The target is endoribonuclease YbeY from Gemmatimonadota, possibly a single domain of the protein.

Target sequence: MQIKEPVCRVRKTAGILTSRNRLMLDEKPCEVVVTVNEEDVDGIPIGLIERGVRAALRCESVKKAEVSVTLLDDLRILEMNALYLDRERATDVIAFSLGGDAGVIGDVYIGYERARRQASELGESWEVELVRLAIHGVLHVLGYDHPDGPERTESKMFSLQERLVAQLMADESRM

Starting minibinder sequence: MRYEIIRAYSRIDGDFVLRIDDDGVEVRLADSDEPLKSIIIPVSDQLIIIFVDPDGEIARFRLREIR

A model of the two together, with the target as the first chain:
Amino acid sequence: MQIKEPVCRVRKTAGILTSRNRLMLDEKPCEVVVTVNEEDVDGIPIGLIERGVRAALRCESVKKAEVSVTLLDDLRILEMNALYLDRERATDVIAFSLGGDAGVIGDVYIGYERARRQASELGESWEVELVRLAIHGVLHVLGYDHPDGPERTESKMFSLQERLVAQLMADESRM
Amino acid sequence: MRYEIIRAYSRIDGDFVLRIDDDGVEVRLADSDEPLKSIIIPVSDQLIIIFVDPDGEIARFRLREIR
């Protein structure tokens, strides 16, 4: 029997673990990574999403952060909901705050196909909806919350979210 | 198929053992025989592995294939 590998052992006694290979990445005060789980999906504005996330971090005076935004197809976002065990009402975005002593560490998962259908039904831009969801997820990572029902649009989080979206889109139009 | 950990963040206490082979990915605590619930999201040459303990705490590993 040839037991090989790969078997990775990651030690964690409490708090947040980081691999040794992160040393090259620790040079960046705010690291934002945007990825799509499927190749060749046209129209996903990776750069705009990254800039939106960075704008939210700046607005909240975050000096050090590691934020990952992953855009998922319908199947994968459904699996995420099942794993999380929280079939929430906003199934287009799932956000995890992973915490950290000196910075913000968070993951945001966005159902890009669901977002496309939602935007289409409301007559809104898919690009703007994706950015809105990314900002929404980052605000959750930063500790914001909102009520579930109609009062959501009266929350401080919603107001901040919409200002950030509007400001980002205004800035992008001057380019 | 060899992998290295690029990033690992966990709210789950304990040491983990990841087994990655042709049959898939299994994650467990080092002192437990029972696998944790997980999802694997391949992205390019990386794997995102998200797993949850019975208390609902979450961990996420990002791995990259090495040659």
């Amino acid at each position: 029997m040839q037991i090989k590998e790969p078997v990775c052992r990651v030690r964690k006694t409490a708090g947040i673990l980081t691999s040794r290979n992160r040393l090259m990445l620790d040079e960046k005060p705010c690291e934002v990574v945007v990825t799509v789980n499927e190749e060749d999906v046209d129209g996903i504005p990776i750069g705009l999403i990254e800039r939106g996330v960075r704008a939210a971090l700046r607005c909240e005076s975050v000096k050090k952060a590691e934020v990952s935004v992953t855009l998922l197809d319908d199947l994968r976002i459904l699996e995420m909901n099942a794993l999380y065990l929280d079939r929430e009402r906003a199934t287009d975005v799932i956000a995890f705050s992973l915490g950290g002593d000196a910075g913000v560490i968070g993951d945001v998962y966005i159902g890009y196909e669901r977002a496309r259908r939602q935007a289409s039904e409301l007559g809104e831009s898919w690009e703007v909806e994706l950015v809105r969801l990314a900002i929404h997820g980052v605000l959750h990572v930063l500790g914001y919350d909102h009520p579930d029902g109609p009062e959501r649009t009266e929350s401080k989080m919603f107001s901040l979210q919409e200002r950030l979206v509007a400001q980002l889109m205004a800035d992008e139009s001057r380019m | 198929m060899r992998y290295e950990i690029i990033r690992a963040y966990s709210r789950i206490d304990g040491d983990f053992v990841l087994r990655i082979d042709d049959d898939g990915v299994e994650v467990r605590l080092a002192d437990s025989d029972e696998p944790l619930k997980s999802i694997i999201i391949p992205v390019s040459d990386q794997l995102i592995i998200i797993f949850v303990d019975p208390d609902g705490e979450i961990a996420r590993f990002r791995l990259r294939e090495i040659r």

Everything said here about structures and binding comes from computed predictions, not measurements.

Mutant 1 changes the binder's I to L at position 39, in strand 4, where the isoleucine rests on the target's helical E79, M80 and L83. Predicted binding is stronger, and this becomes the running best. Leucine keeps the same partners, so the contacts do not explain the gain, though its shape may fit the helix better.

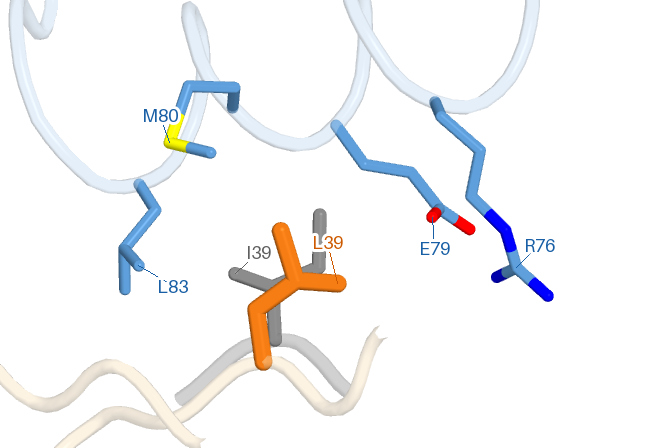
I to L at position 39 beside target R76, E79, M80 and L83, with the old side chain gray, the new one orange and target residues blue. The close-ups each come from a single predicted structure, whose polar contacts are dashed; a bond that most other predictions lack is treated as absent in the text.

Mutant 2 makes I to V at position 5, in strand 1, and S to R at loop position 44. I5 packs against target V10, while S44 only grazes target E39. The pair is predicted to improve binding and is carried forward. The pose shifts, V5 makes little contact, and R44 lies against E39 and hydrogen-bonds to the target's V36 backbone. A long, positive side chain plausibly suits this acidic loop, but neither mutation is tested alone.

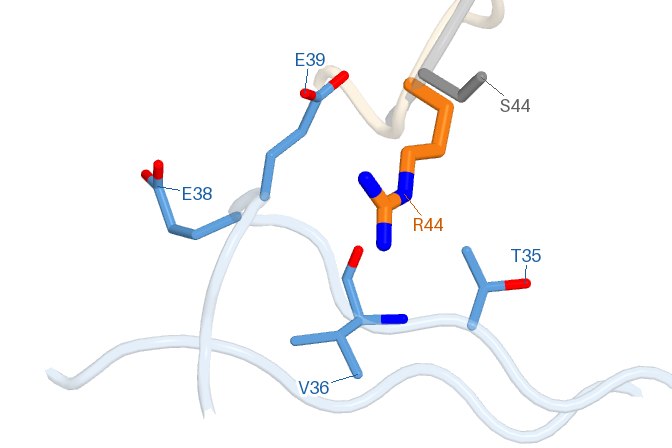
S to R at position 44, with target T35, V36, E38 and E39.

Mutant 3 combines R to Q at loop position 11, D to S at position 15 in strand 2, and K to E at position 37 in strand 4. The old residues respectively lie on target L98, brush K12 and lie on L83. It is predicted to bind much worse. Q11 leaves L98, S15 hydrogen-bonds to target R9, and E37 stays on L83. The binder shifts and loses the backbone pairing of its L18 with target C8, which may account for part of the drop.

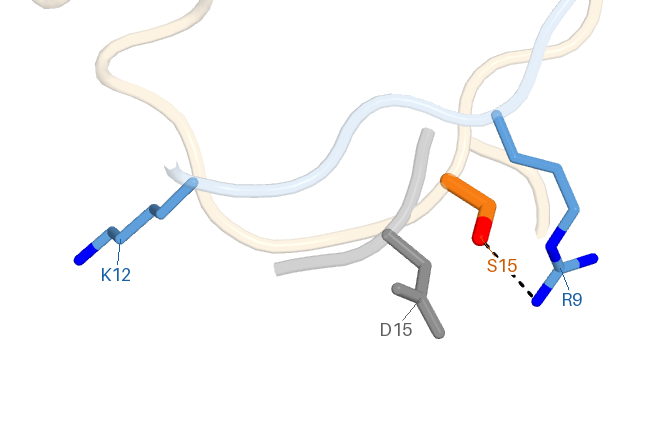
D to S at position 15, with target R9 and K12.

Mutant 4 is D to W at position 15, where the aspartate lightly touches target K12. Predicted binding is far weaker. Tryptophan spreads over target R9, V10 and R11, but binder R44 loses its hydrogen bond and binder V52 leaves target L83. This basic stretch probably prefers a small acid to added surface area.

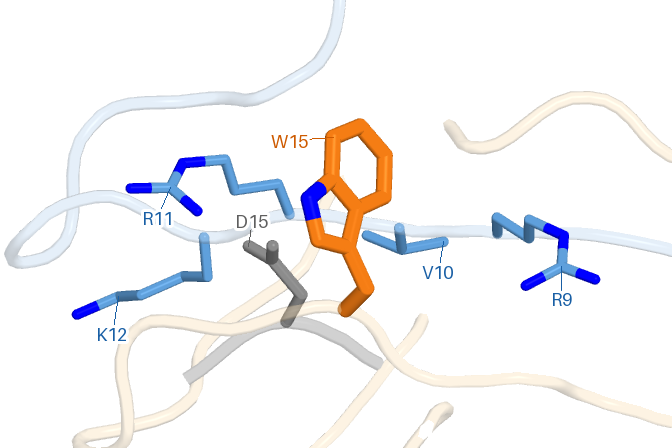
D to W at position 15, with target R9, V10, R11 and K12.

Mutant 5 has G to Q at loop position 14 and V to I at position 43 in strand 4. G14 skims target K12, and V43 sits against T35, N37 and T70. Together they are predicted to impair binding. Q14 finds no lasting partner, I43 loses T70, and the pose moves. Either the loop needs glycine's flexibility or the larger isoleucine fits poorly, and both may be true.

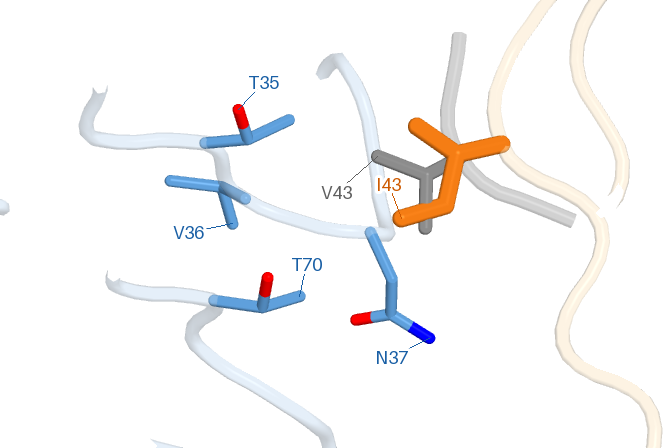
V to I at position 43, with target T35, V36, N37 and T70.

In mutant 6, I to W at position 58 replaces a strand 6 residue nestled against target Y84, F96 and L98. Predicted binding is much weaker. Tryptophan keeps only F96, and the displaced binder loses contacts at P42, R44 and R60. The ring is probably too large for this hydrophobic site.

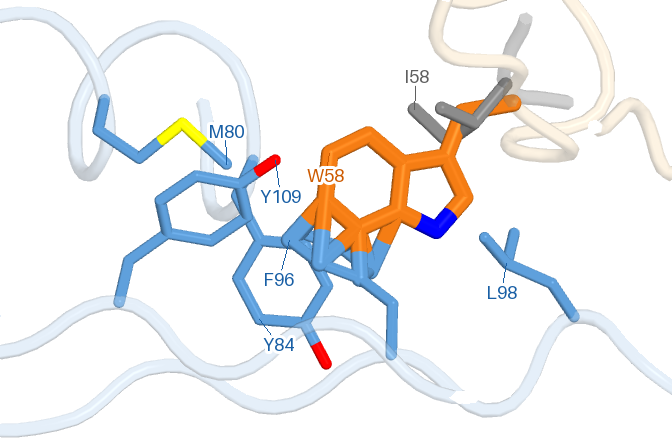
I to W at position 58, with target M80, Y84, F96, L98 and Y109.

Mutant 7 pairs Y to F at position 9, in strand 1, with D to R at position 15. Y9 contacts target I16, L98 and I105, and D15 is at the edge of K12. This design is predicted to bind far worse. F9 retains only L98, R15 sits close to the target's R11, and the backbone pairing with target C8 breaks as the pose shifts. Charge repulsion and loss of the aspartate are plausible causes, and the missing hydroxyl may contribute.

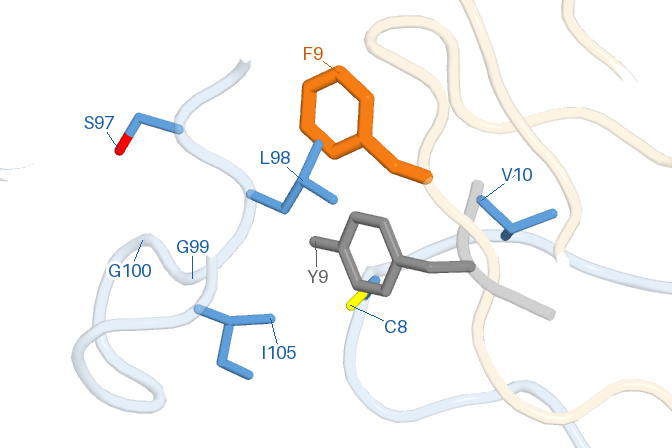
Y to F at position 9, with target V10, L98, I105 and their neighbors.

Mutant 8 makes D to N at loop position 22, K to R at position 37 and I to V at position 58. D22 has no regular partner, K37 rests on target L83, and I58 meets Y84, F96 and L98. Predicted binding is stronger, giving a new running best. N22 stays free, R37 touches L83 only lightly, and V58 keeps all three partners. A compact side chain evidently suffices at 58, although the contacts do not reveal which mutation helps.

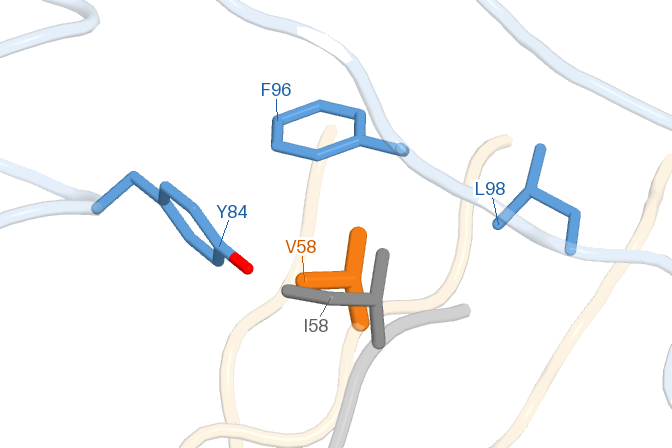
I to V at position 58, with target Y84, F96 and L98.

Mutant 9 is A to Q at position 8, a strand 1 residue packed against target L17. The mutation is predicted to impair binding. Glutamine gives up L17 for glancing contacts with V10, K12 and N21, and although binder R7 gains a salt bridge to target E31, binder I48 leaves Y109. The site seems to favor a small nonpolar group.

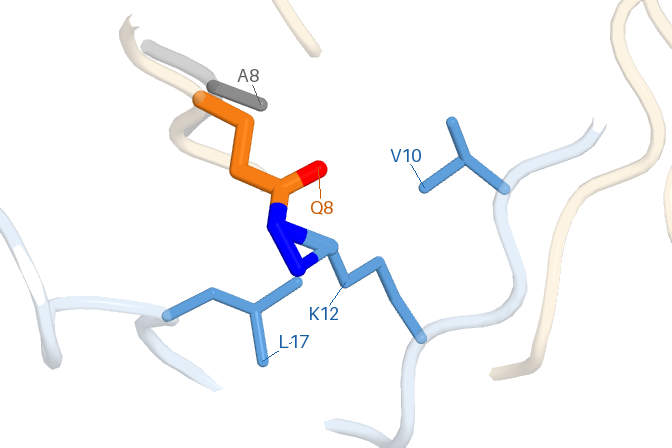
A to Q at position 8, with target V10, K12 and L17.

Mutant 10 brings D to Y at position 15 and R to W at position 37. In the running best, D15 hydrogen-bonds to the target's K12 backbone and R37 brushes L83. Predicted binding is far weaker. No reliable pose emerges, so new contacts cannot be read, but the result agrees with the other replacements of D15.

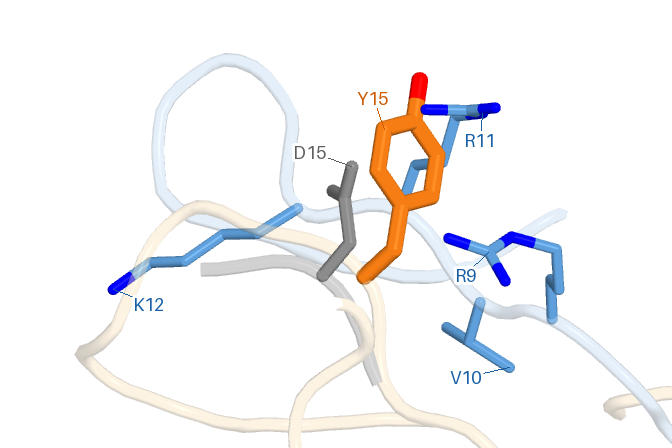
D to Y at position 15, laid onto the earlier design's pose, with target R9, V10, R11 and K12.

Mutant 11 carries V to I at position 17, L to V at position 39, I to V at position 50 and A to G at position 59. V17, in strand 2, grazes target C8 and R9, and L39 covers E79, M80 and L83. I50, in strand 5, meets M80, L83, F96 and Y109, while A59 has no steady partner. It is predicted to bind better and becomes the running best. I17 packs on target V7, V39 keeps its partners, V50 trades Y109 for Y84, and G59 just reaches L98. Binder I41 picks up Y109. Smaller side chains may let the sheet settle against the helix, but the credit belongs to the set.

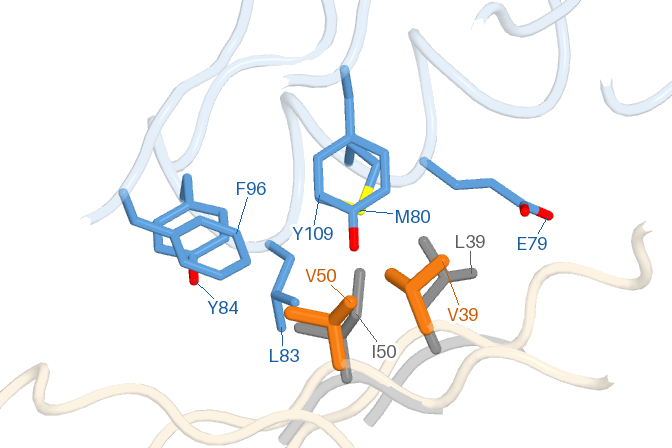
I to V at position 50 and L to V at position 39, with target E79, M80, L83, Y84, F96 and Y109.

Mutant 12 makes L to V at position 18 and I to V at position 20, both in strand 2. L18 packs on target C8 and pairs with its backbone, and I20 skirts K4 and P6. Predicted binding is about the same, so the running best stays. V18 now pairs with target V7 and V20 packs on it, while binder I17 lets go of it. The exchanges appear to cancel.

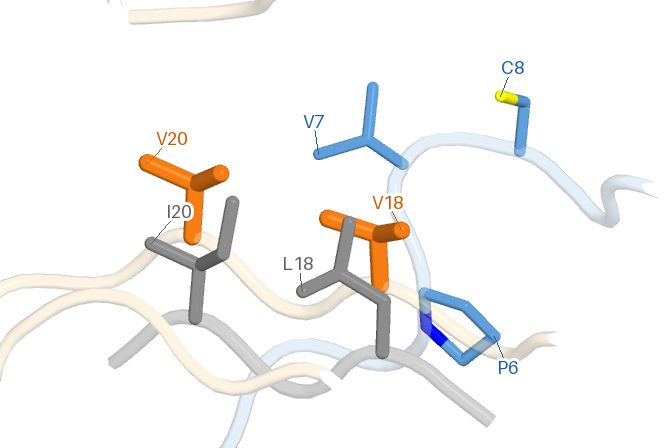
L to V at position 18 and I to V at position 20, with target P6, V7 and C8.

Mutant 13 takes L to M at position 18 and R to F at position 19. L18 holds target C8, and R19 lightly touches E5 and P6. The pair is predicted to bind worse. M18 pairs with target V7 and C8 and reaches V10, and F19 covers K4, E5 and P6. However, binder Y9 loses target E66 and binder R11 loses L98, which may outweigh the added packing.

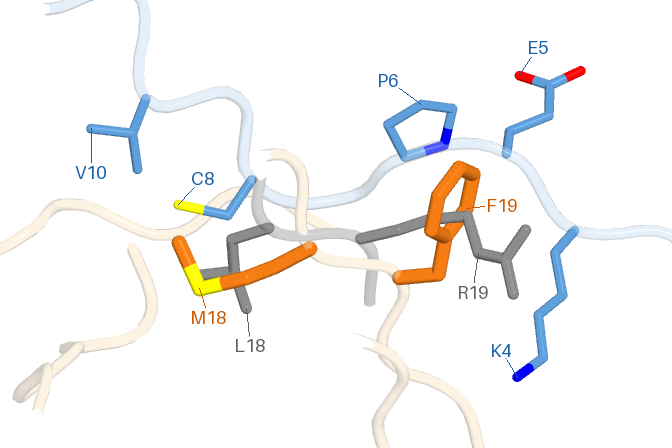
L to M at position 18 and R to F at position 19, with target K4, E5, P6, C8 and V10.

Mutant 14 has R to Y at position 7, F to Q at position 16, V to A at position 39 and I to E at position 40. R7 forms a salt bridge with target E66, F16 pairs with the V10 backbone, V39 sits on E79, M80 and L83, and I40 brushes R76 and E79. Predicted binding is much weaker. Y7 has no stable partner, Q16 loses the pairing, A39 hardly reaches the helix, and E40 remains peripheral. Several anchors disappear together, so no single mutation can be blamed.

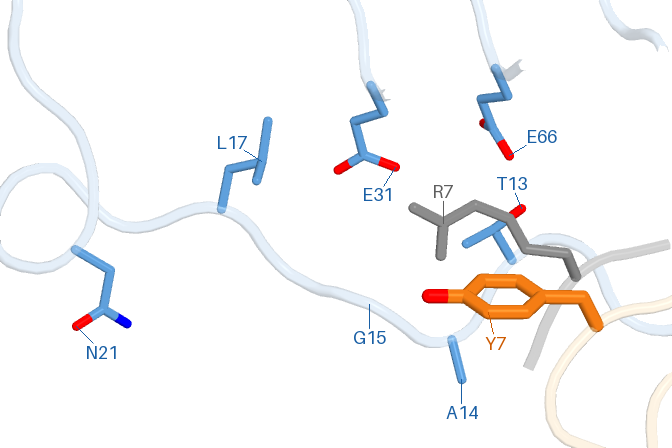
R to Y at position 7, with target L17, N21, E31, E66 and nearby residues.

Mutant 15 is R to Y at position 11, where arginine lies along target L98. This is predicted to impair binding. Tyrosine keeps L98 and hydrogen-bonds to the backbone of S97 and G100, but binder L18 no longer packs on target C8, nor binder R60 on L98. Arginine's long, flexible side chain may accommodate these other contacts better.

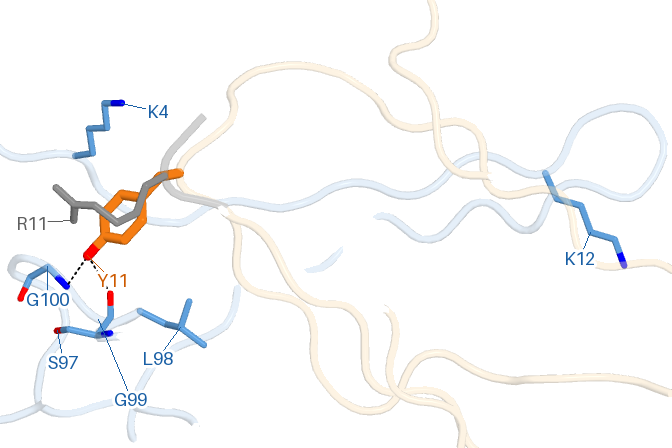
R to Y at position 11, with target S97, L98, G99, G100 and nearby lysines.

Mutant 16 combines R to T at position 19, I to V at position 20 and D to E at position 21. R19 and I20 skim the target's K4 to P6 stretch, and D21 presses against the like-charged E5. Predicted binding is essentially unchanged, and the running best is retained. T19 and V20 make only faint contacts, E21 makes none that last, and binder I17 loses target V7. This end of strand 2 appears tolerant.

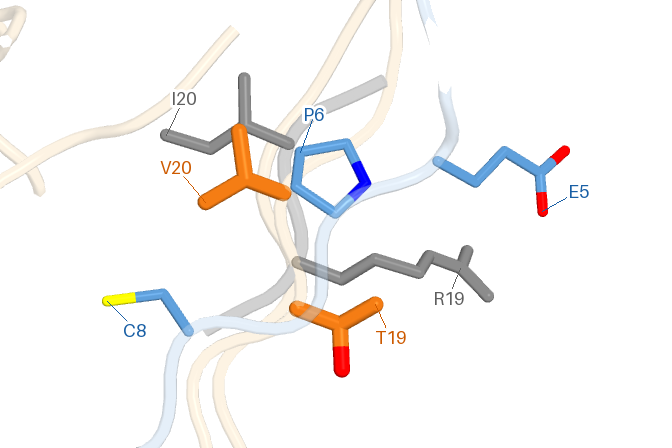
R to T at position 19 and I to V at position 20, with target E5, P6 and C8.

Mutant 17 makes V to Y at position 5, A to Y at position 8 and V to N at position 50. V5 grazes target C8 and V10, A8 rests on L17, and V50 sits among M80, L83, Y84 and F96. It is predicted to bind far worse. Y5 packs on C8 and V10, and Y8 leaves L17 for V10, R11 and K12. N50 hydrogen-bonds to target Y109 but keeps only M80 of its former partners. A polar amide in this greasy patch is a likely cost, as is bulk at position 8.

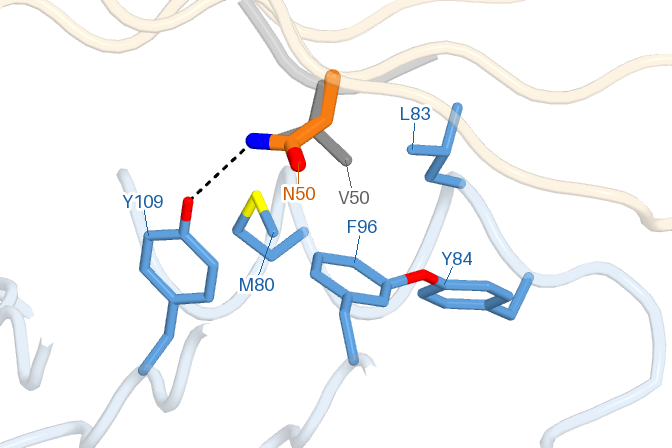
V to N at position 50, with target M80, L83, Y84, F96 and Y109.

Mutant 18 is D to E at position 21 alone, replacing the aspartate that lies against target E5. Predicted binding holds about level, and the mutation is not kept. Glutamate only brushes K4 and E5, and binder I17 loses target V7. Any relief of charge repulsion may be offset by that lost packing.

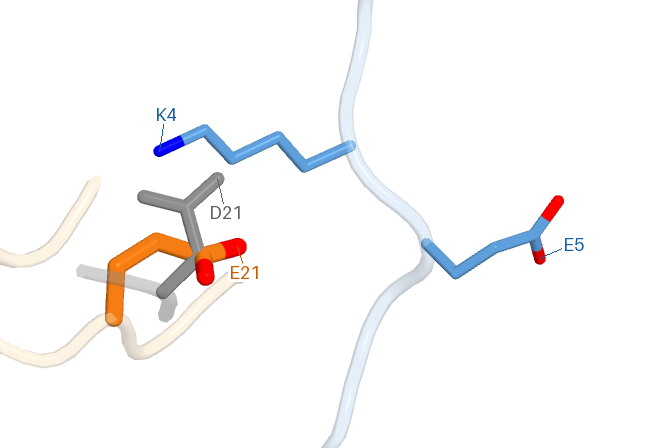
D to E at position 21, with target K4 and E5.

The overall best is mutant 11, which is predicted to bind much better than the starting design, with a confidently modelled interface.

Final sequence: MRYEVIRAYSRIDGDFILRIDNDGVEVRLADSDEPLRSVIIPVRDQLIIVFVDPDGEVGRFRLREIR

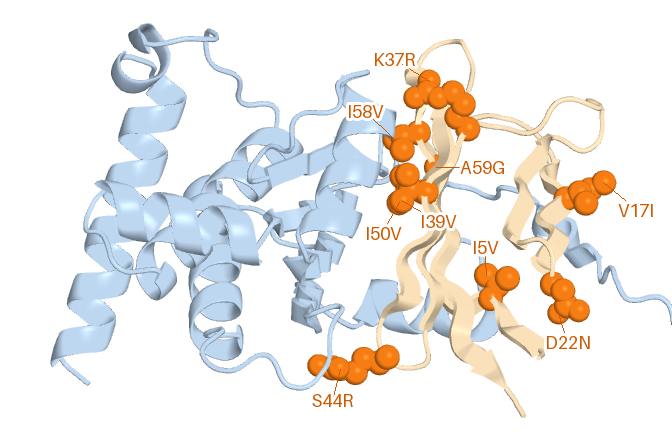
The final complex, with the target pale blue, the binder pale orange and side chains that differ from the start as orange spheres.

Against this target, the predictions favor compact hydrophobic side chains at binder positions 39, 50 and 58, supported by I41 and V52, covering the target's M80, L83, Y84, F96 and Y109. Valine serves at all three. Tryptophan at 58 is disfavored, and alanine at 39 and asparagine at 50 appear only in designs with much weaker predicted binding.

They also favor a strand paired with the target's own, through the backbones of binder F16 and L18 against target V10 and C8. Nearby, position 8 prefers a small side chain against target L17, and binder Y9 and R11 rest on target L98. Position 15 should stay aspartate beside the target's basic R9, R11 and K12, since every design replacing it is predicted to bind far worse. Binder arginines at 7, 44 and 60 complement target E66, E39 and D107, while positions 20 and 21 tolerate conservative changes. Bulky replacements that add local contacts at the expense of established ones are best avoided.